# Side-chain substitutions in a minibinder against TusB

The target was the sulfurtransferase complex subunit TusB from Methylococcales: MGVLHLVSRSPGESLALAQCLERAGASDAVLLLEGGVYAAIKDSVLAPKLAGSMQCVTIHALAPDLRARGIAAEEVIAGVVLIEYEGFVELSILHNPIISWS

The starting binder had 76 residues: NEISRAFKLLFELLDEIDDEELYEEFKEIKEEFEKSDGEDSEEIYKKLKEILREALKEFLAYDKDDAREYFRFNPQ

The predicted pose of the binder on its target:
């Protein structure tokens, strides 16, 4: 049972995602939420690193937060799993611990 | 087990948010679980996940400057 990593800040605001990806291990999950969802856009500054990390960790983005920011699903990096709050509940139950990066 | 983890997670979230209605729903489902002695666990778990969904939504809407620098859910 791996760790659930929550990243709520964009790459332009914080090193949170970069630090998270350096430490996330196999079987961990990453959830991008709030401003963090900007990292999931195809032309984001961390897109190559995110794509590389998908070989080891599952990357998710909270769909409500994408919609709130006007980001269409087609703009999201292929392989990022878009989830609703129900998916967040499931991730939270199935991972231990849950670590927030900001 | 998953239902025990869900109860612990919900309790921790409710400790961070000030929502009496959700807290009463938590208490009711917890009492139902204790009375059932595990027999209706699938139905209880479904209800618990609905409450947990609402708590997560409220927690995320909470002012980050006041409450959400780091959190860990480390049940024992």
């Amino acid at each position: 049972m791996g760790v659930l990593h929550l990243v709520s800040r964009s790459p332009g605001e914080s090193l949170a995602l970069a630090q998270c990806l350096e430490r996330a291990g196999a079987s961990d999950a990453v959830l991008l939420l709030e401003g963090g969802v900007y990292a999931a856009i195809k032309d984001s500054v961390l897109a190559p690193k995110l794509a590389g990390s998908m070989q080891c960790v599952t990357i998710h983005a909270l769909a409500p937060d994408l919609r709130a920011r006007g980001i269409a699903a087609e703009e999201v990096i292929a392989g990022v799993v878009l989830i609703e709050y129900e998916g967040f509940v499931e991730l939270s139950i199935l991972h231990n611990p849950i670590i927030s990066w900001s | 087990n998953e239902i025990s983890r869900a109860f612990k997670l919900l309790f921790e979230l409710l400790d961070e948010i000030d929502d009496e209605e959700l807290y009463e729903e938590f208490k009711e489902i917890k009492e139902e679980f204790e009375k059932s002695d595990g027999e209706d666990s699938e139905e209880i778990y479904k209800k618990l996940k609905e409450i947990l969904r609402e708590a997560l939504k409220e927690f995320l809407a909470y002012d980050k400057d006041d409450a959400r620098e780091y959190f860990r859910f480390n049940p024992q």

The site combined a target helix bearing Y85, F88, V89 and I93 with neighboring strands bearing L6 and I98. Binder helices 1 and 3 covered the target helix, while helix 4 and the following loop reached the strands. Binder K49, R53 and R68 formed salt bridges with target E90, E86 and E34, respectively.

All structures and outcomes here were computed, not measured in a laboratory. Each mutant carried substitutions in the best binder so far, called the parent sequence.

## 1. L52I

Binder L52, in helix 3, rested against target V89 and I93. With L52I, the modelled complex seemed far more loosely bound. No reliable pose emerged, although isoleucine's branching near the backbone may have fitted this spot poorly.

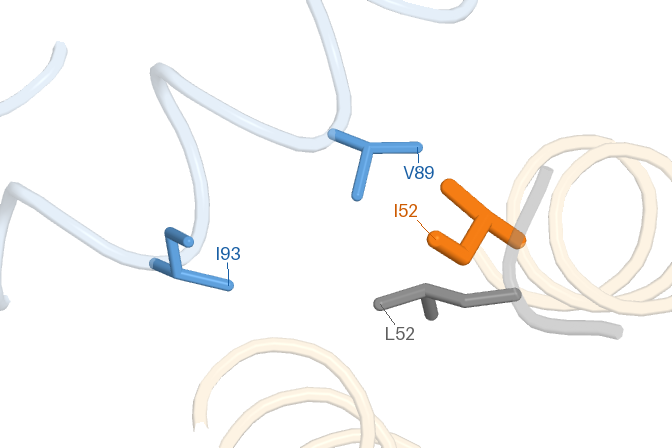
L52I beside target V89 and I93, with the old side chain gray, the new one orange and target residues blue. Throughout, dashed lines are the polar contacts of just the one model drawn; the discussion ignores those that don't recur across predictions.

## 2. K57I/R68V/Q76N

Binder K57 lay against target Y85, binder R68 paired with target E34, and the terminal Q76 had no steady partner. With these substitutions introduced, predicted affinity fell sharply. The binder could not be placed with confidence, and no single change could be blamed.

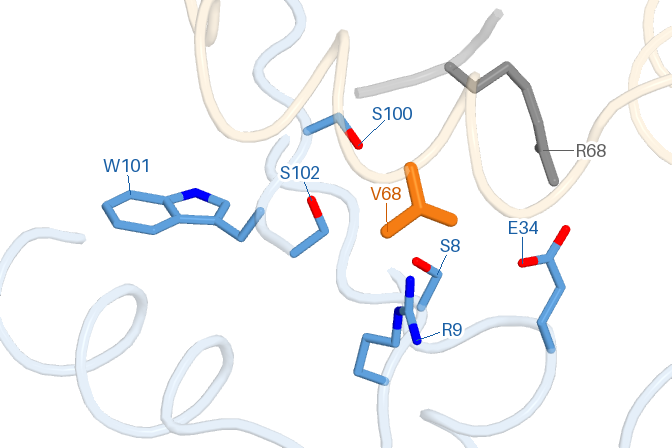
R68V overlaid on the parent pose, near target R9, E34 and S100.

## 3. R5Q

Binder R5, in helix 1, hydrogen-bonded to the backbone of target S92 and H95 and touched target I93 and N96. Grafting R5Q onto the parent sequence greatly loosened its predicted grip. The pose was uncertain; glutamine, shorter and neutral, probably could not replace arginine at the end of the target helix.

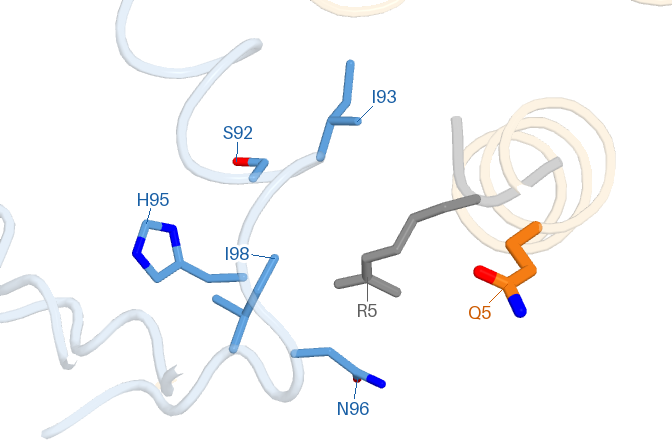
R5Q overlaid on the parent pose, near target S92, I93, H95 and N96.

## 4. L10A/K64E/R68V

Binder L10 had no steady target contact, K64 grazed target E34, and R68 formed a salt bridge with that same glutamate. This mutant was predicted to bind more tightly and became the parent sequence.

Binder A10 made no steady contact, V68 met target S100, and E64 sat against target E34 despite their like charges. These contacts did not readily explain the gain, which belonged to the three substitutions together.

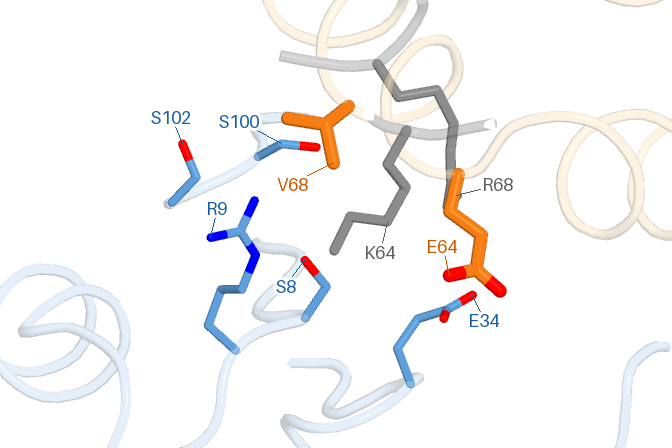
R68V and K64E near target R9, E34 and S100.

## 5. R5S/R53K/R72Q

Binder R5 held the target backbone, R53 contacted target Y85 and E86, and R72 brushed target S100 and S102. With all three replaced, the modelled complex seemed more loosely bound.

Binder K53 kept the salt bridge and Q72 grazed target P97 and I98. Binder S5 lost the backbone hydrogen bonds, and E2 left target I93, making helix 1 a plausible but unproven source of the decline.

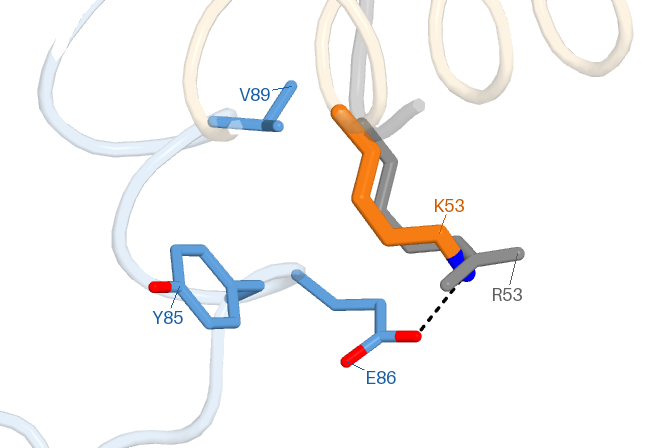
R53K beside target Y85, E86 and V89.

## 6. L52I

In the current parent sequence, L52 still touched target V89 and I93. With L52I introduced, computed affinity fell. Isoleucine kept both partners, but binder E2 lost target I93 and binder R5 lost its bond to target S92. The altered shape may have disturbed the seating of helix 1.

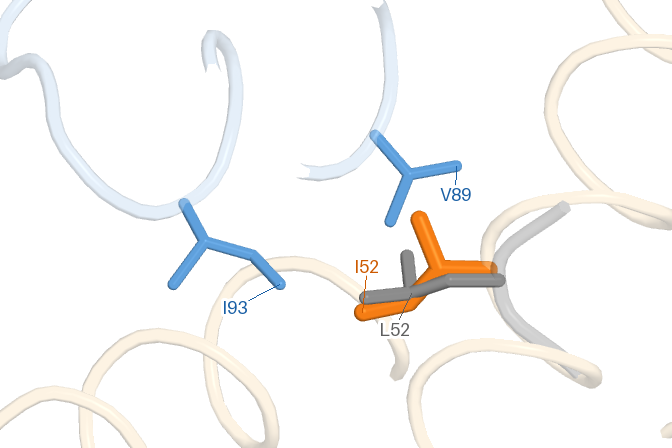
L52I against target V89 and I93.

## 7. K57R/V68S/R72Q

Binder K57 and V68 touched target Y85 and S100, respectively, while R72 skimmed target S100 and S102. Grafting on these substitutions greatly weakened the predicted grip. Without a dependable pose, the cause remained unresolved.

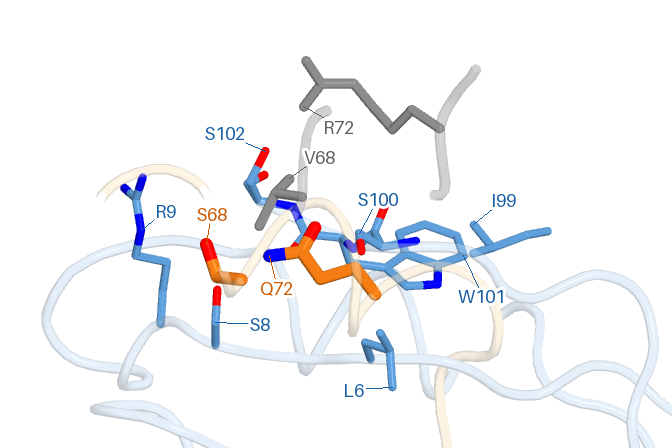
R72Q and V68S overlaid on the parent pose, near target L6, S100 and S102.

## 8. R5K/L52M/F71H

Binder R5 bonded to the target backbone, L52 met target V89 and I93, and F71 covered target L6 and I98. The mutant was expected to bind far more loosely than the parent sequence. No trustworthy pose resulted, perhaps because three separate contact regions changed at once.

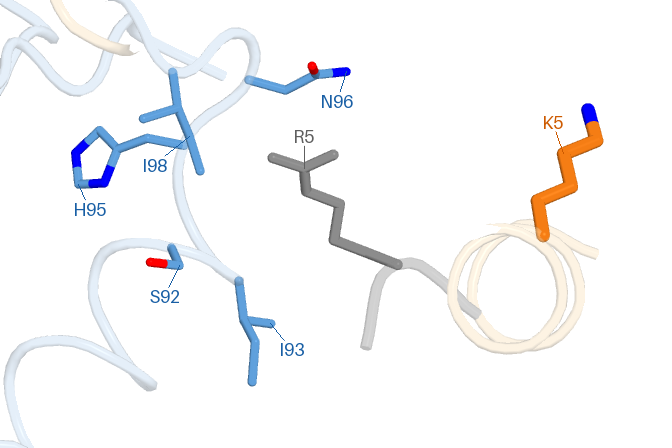
R5K overlaid on the parent pose, near target S92, H95 and N96.

## 9. L52E

Binder L52 faced the nonpolar target residues V89 and I93. With L52E, the modelled complex seemed much more loosely bound. Its geometry was uncertain, but burying a carboxylate against hydrocarbon probably cost hydration without providing a partner.

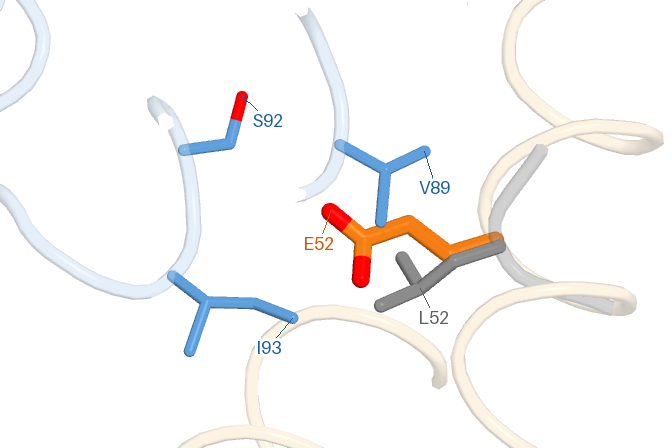
L52E overlaid on the parent pose, near target V89, S92 and I93.

## 10. F71W

Binder F71, in helix 4, lay on target L6 and I98. With F71W introduced, predicted affinity held about steady, and the parent sequence was kept. Tryptophan made no steady target contact, suggesting that packing from this position was dispensable.

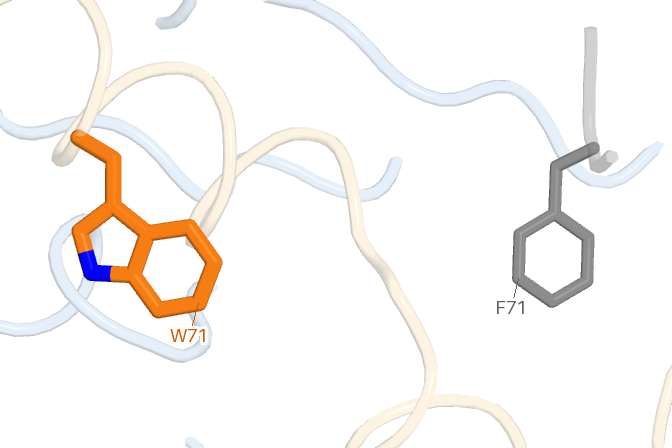
F71W with the old binder overlaid on the new pose and no target residue close enough to draw.

## 11. Q76H

The binder's last residue, Q76, lightly touched target N96 and P97. Grafting on Q76H greatly loosened the computed grip. Histidine nevertheless made a backbone hydrogen bond with target N96 and contacted target I98, so the contacts did not explain the loss.

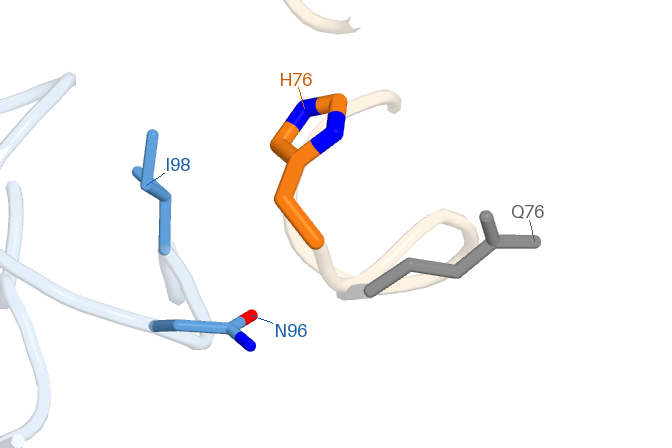
Q76H beside target N96 and I98.

## 12. L56F

Binder L56, in helix 3, leaned on target F88. The L56F mutant was predicted to bind on par with the parent sequence and was not retained. The ring reached target F88, V89 and S92; apparently there was room for it, but little to gain.

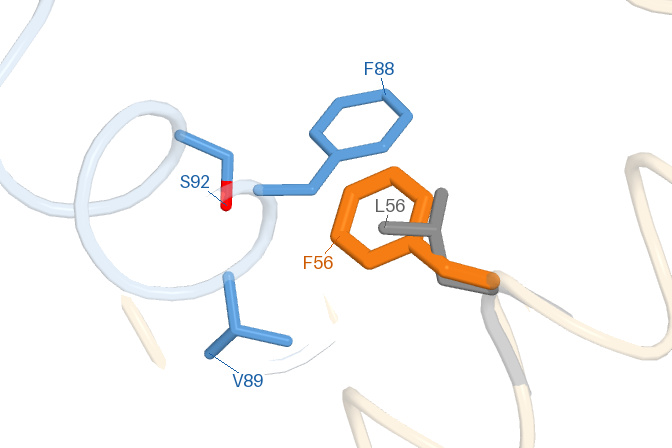
L56F against target F88, V89 and S92.

## 13. L52M

Binder L52 sat against target V89 and I93. With L52M, the modelled complex seemed far more loosely bound. Methionine kept both contacts, and binder E64 lost its close like-charge approach to target E34, neither of which explained the decline. Leucine's particular shape may have mattered beyond its hydrophobicity.

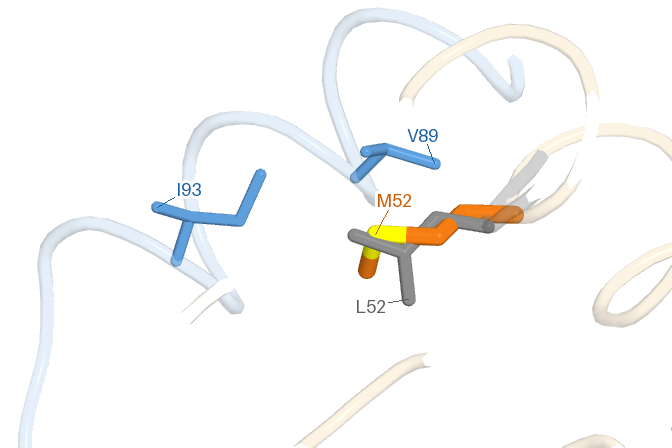
L52M against target V89 and I93.

## 14. R72F

Binder R72, in the loop after helix 4, only grazed target S100 and S102. With R72F introduced, predicted affinity rose, and this mutant became the parent sequence.

Binder F72 took over target L6 and I98 from binder F71. Binder V68 also reached target L6, while binder E69 formed a salt bridge with target R9 and touched target S102. The ring probably suited the nonpolar strand patch and helped reseat the surrounding segment.

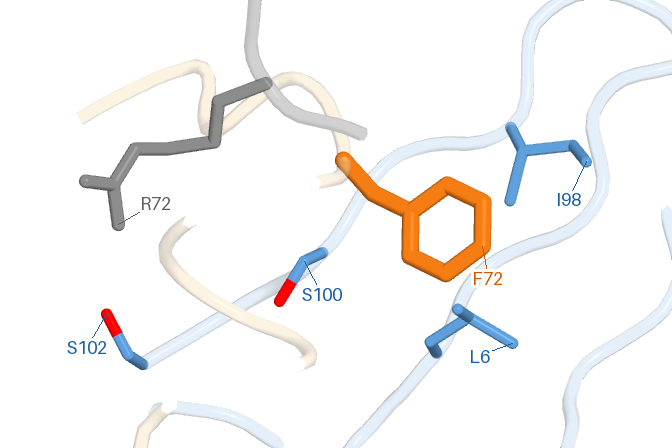
R72F among target L6, I98, S100 and S102.

## 15. L52I/R53A/L60A

Along binder helix 3, L52 touched target V89 and I93, R53 target Y85 and E86, and L60 target Y85 and F88. Grafting on these substitutions sharply loosened the predicted grip.

The new residues kept only target V89, E86 and Y85, respectively. The salt bridge to target E86 disappeared, as did binder F73's backbone bond to target S100. Thinner packing probably hurt despite new contacts elsewhere, though L52I alone had already fared poorly.

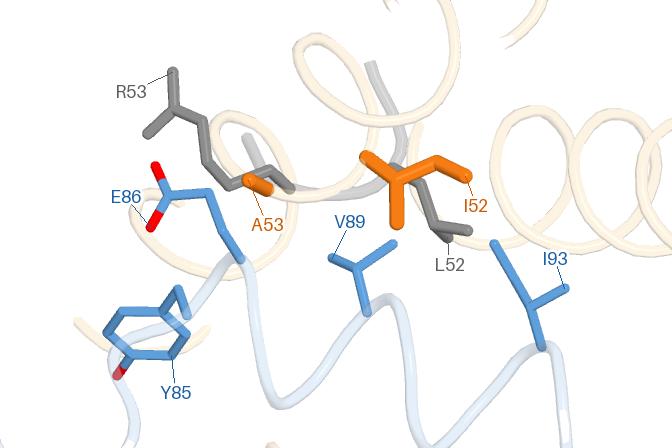
R53A and L52I beside target Y85, E86, V89 and I93.

## 16. K57I

Binder K57 rested on target Y85. With K57I, the modelled complex seemed about as tightly bound, and the parent sequence stayed. Isoleucine kept that contact, suggesting that it needed hydrocarbon more than charge. Elsewhere, binder R53 left target Y85 and binder D66 paired with target R9.

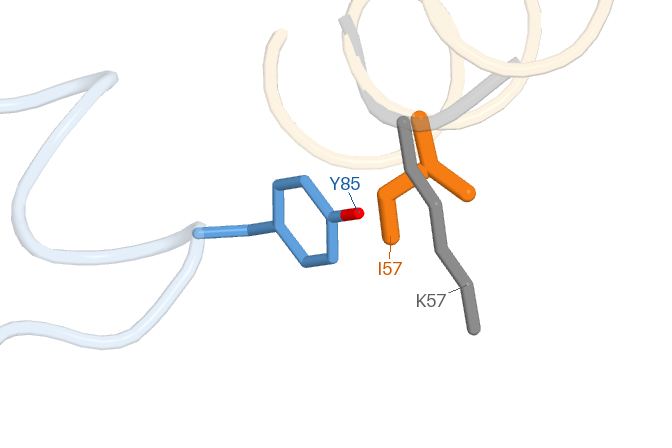
K57I against target Y85.

## 17. E24K/R53A/Q76N

Binder E24, in helix 2, and Q76 had no steady target partners, whereas R53 touched target Y85 and paired with target E86. With these substitutions introduced, computed affinity held roughly steady, and none was carried forward.

Binder K24 and N76 made no steady contact, and A53 touched both former partners without the salt bridge. Binder L52 and L60 lost target I93 and Y85, respectively. The bridge seemed dispensable, although a new one between binder D66 and target R9 may have compensated.

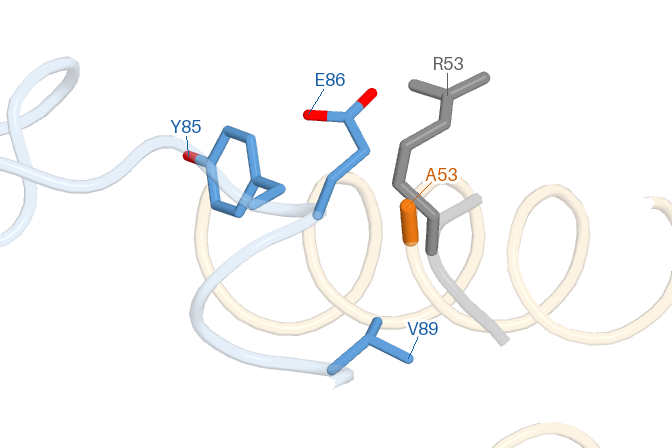
R53A beside target Y85, E86 and V89.

## 18. L52I/L56M/F72R

Binder L52 contacted target V89 and I93, L56 target F88, and F72 target L6 and I98. Grafting on these substitutions greatly weakened the predicted grip.

Binder I52 kept its partners and M56 added target V89, but R72 found no steady contact. The pose shifted, and helix 1 lost contacts with target S92 and I93. Removing the ring and reshaping position 52 may both have contributed.

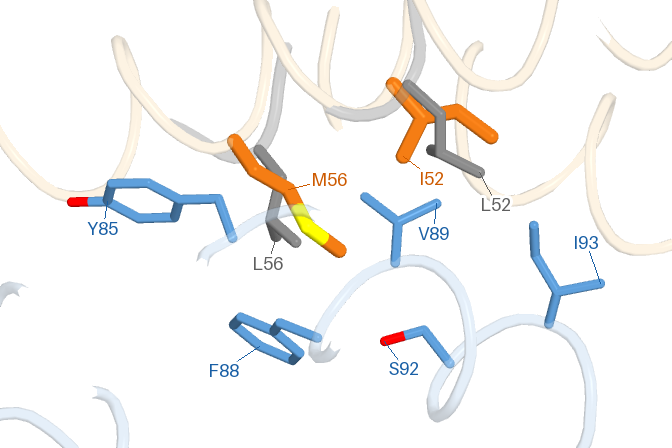
L56M and L52I near target F88, V89 and I93.

## The resulting design and what TusB favors

The best design came from mutant 14, carried L10A/K64E/R68V/R72F, and was predicted to bind far better than the start: NEISRAFKLAFELLDEIDDEELYEEFKEIKEEFEKSDGEDSEEIYKKLKEILREALKEFLAYDEDDAVEYFFFNPQ

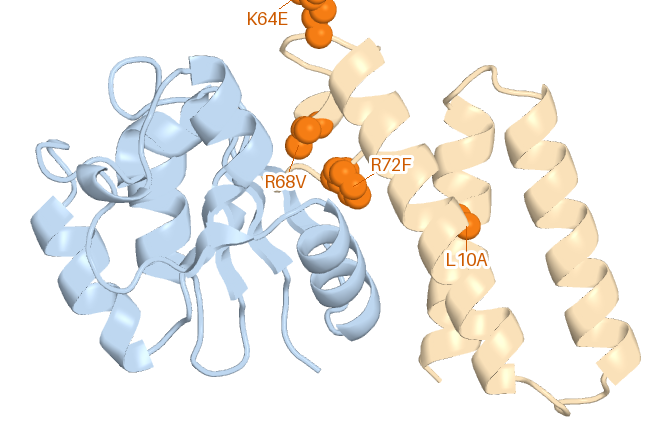
The final complex, with the target pale blue, the binder pale orange and the side chains changed by L10A/K64E/R68V/R72F as orange spheres.

On the target helix, the predictions favored enclosing I93 with binder E2, R5, A6, L9, Y45, K49 and L52, with K49 also pairing with target E90. Leucine was preferred at binder position 52, and arginine at position 5, where it bonded to the target backbone. Binder L56 and L60 provided nonpolar cover for target F88. Phenylalanine was tolerated at 56 and isoleucine at 57, while the charge at 53 appeared optional.

On the target strands, the predictions favored phenylalanine over arginine at binder position 72, against target L6 and I98. Support came from binder V68, the salt bridge from binder E69 to target R9, and binder residues 73–75 running along target residues 99–102.

The predictions argued against isoleucine, methionine or glutamate at binder position 52, glutamine at 5 and histidine at 76. Additional contacts alone did not ensure tighter predicted binding.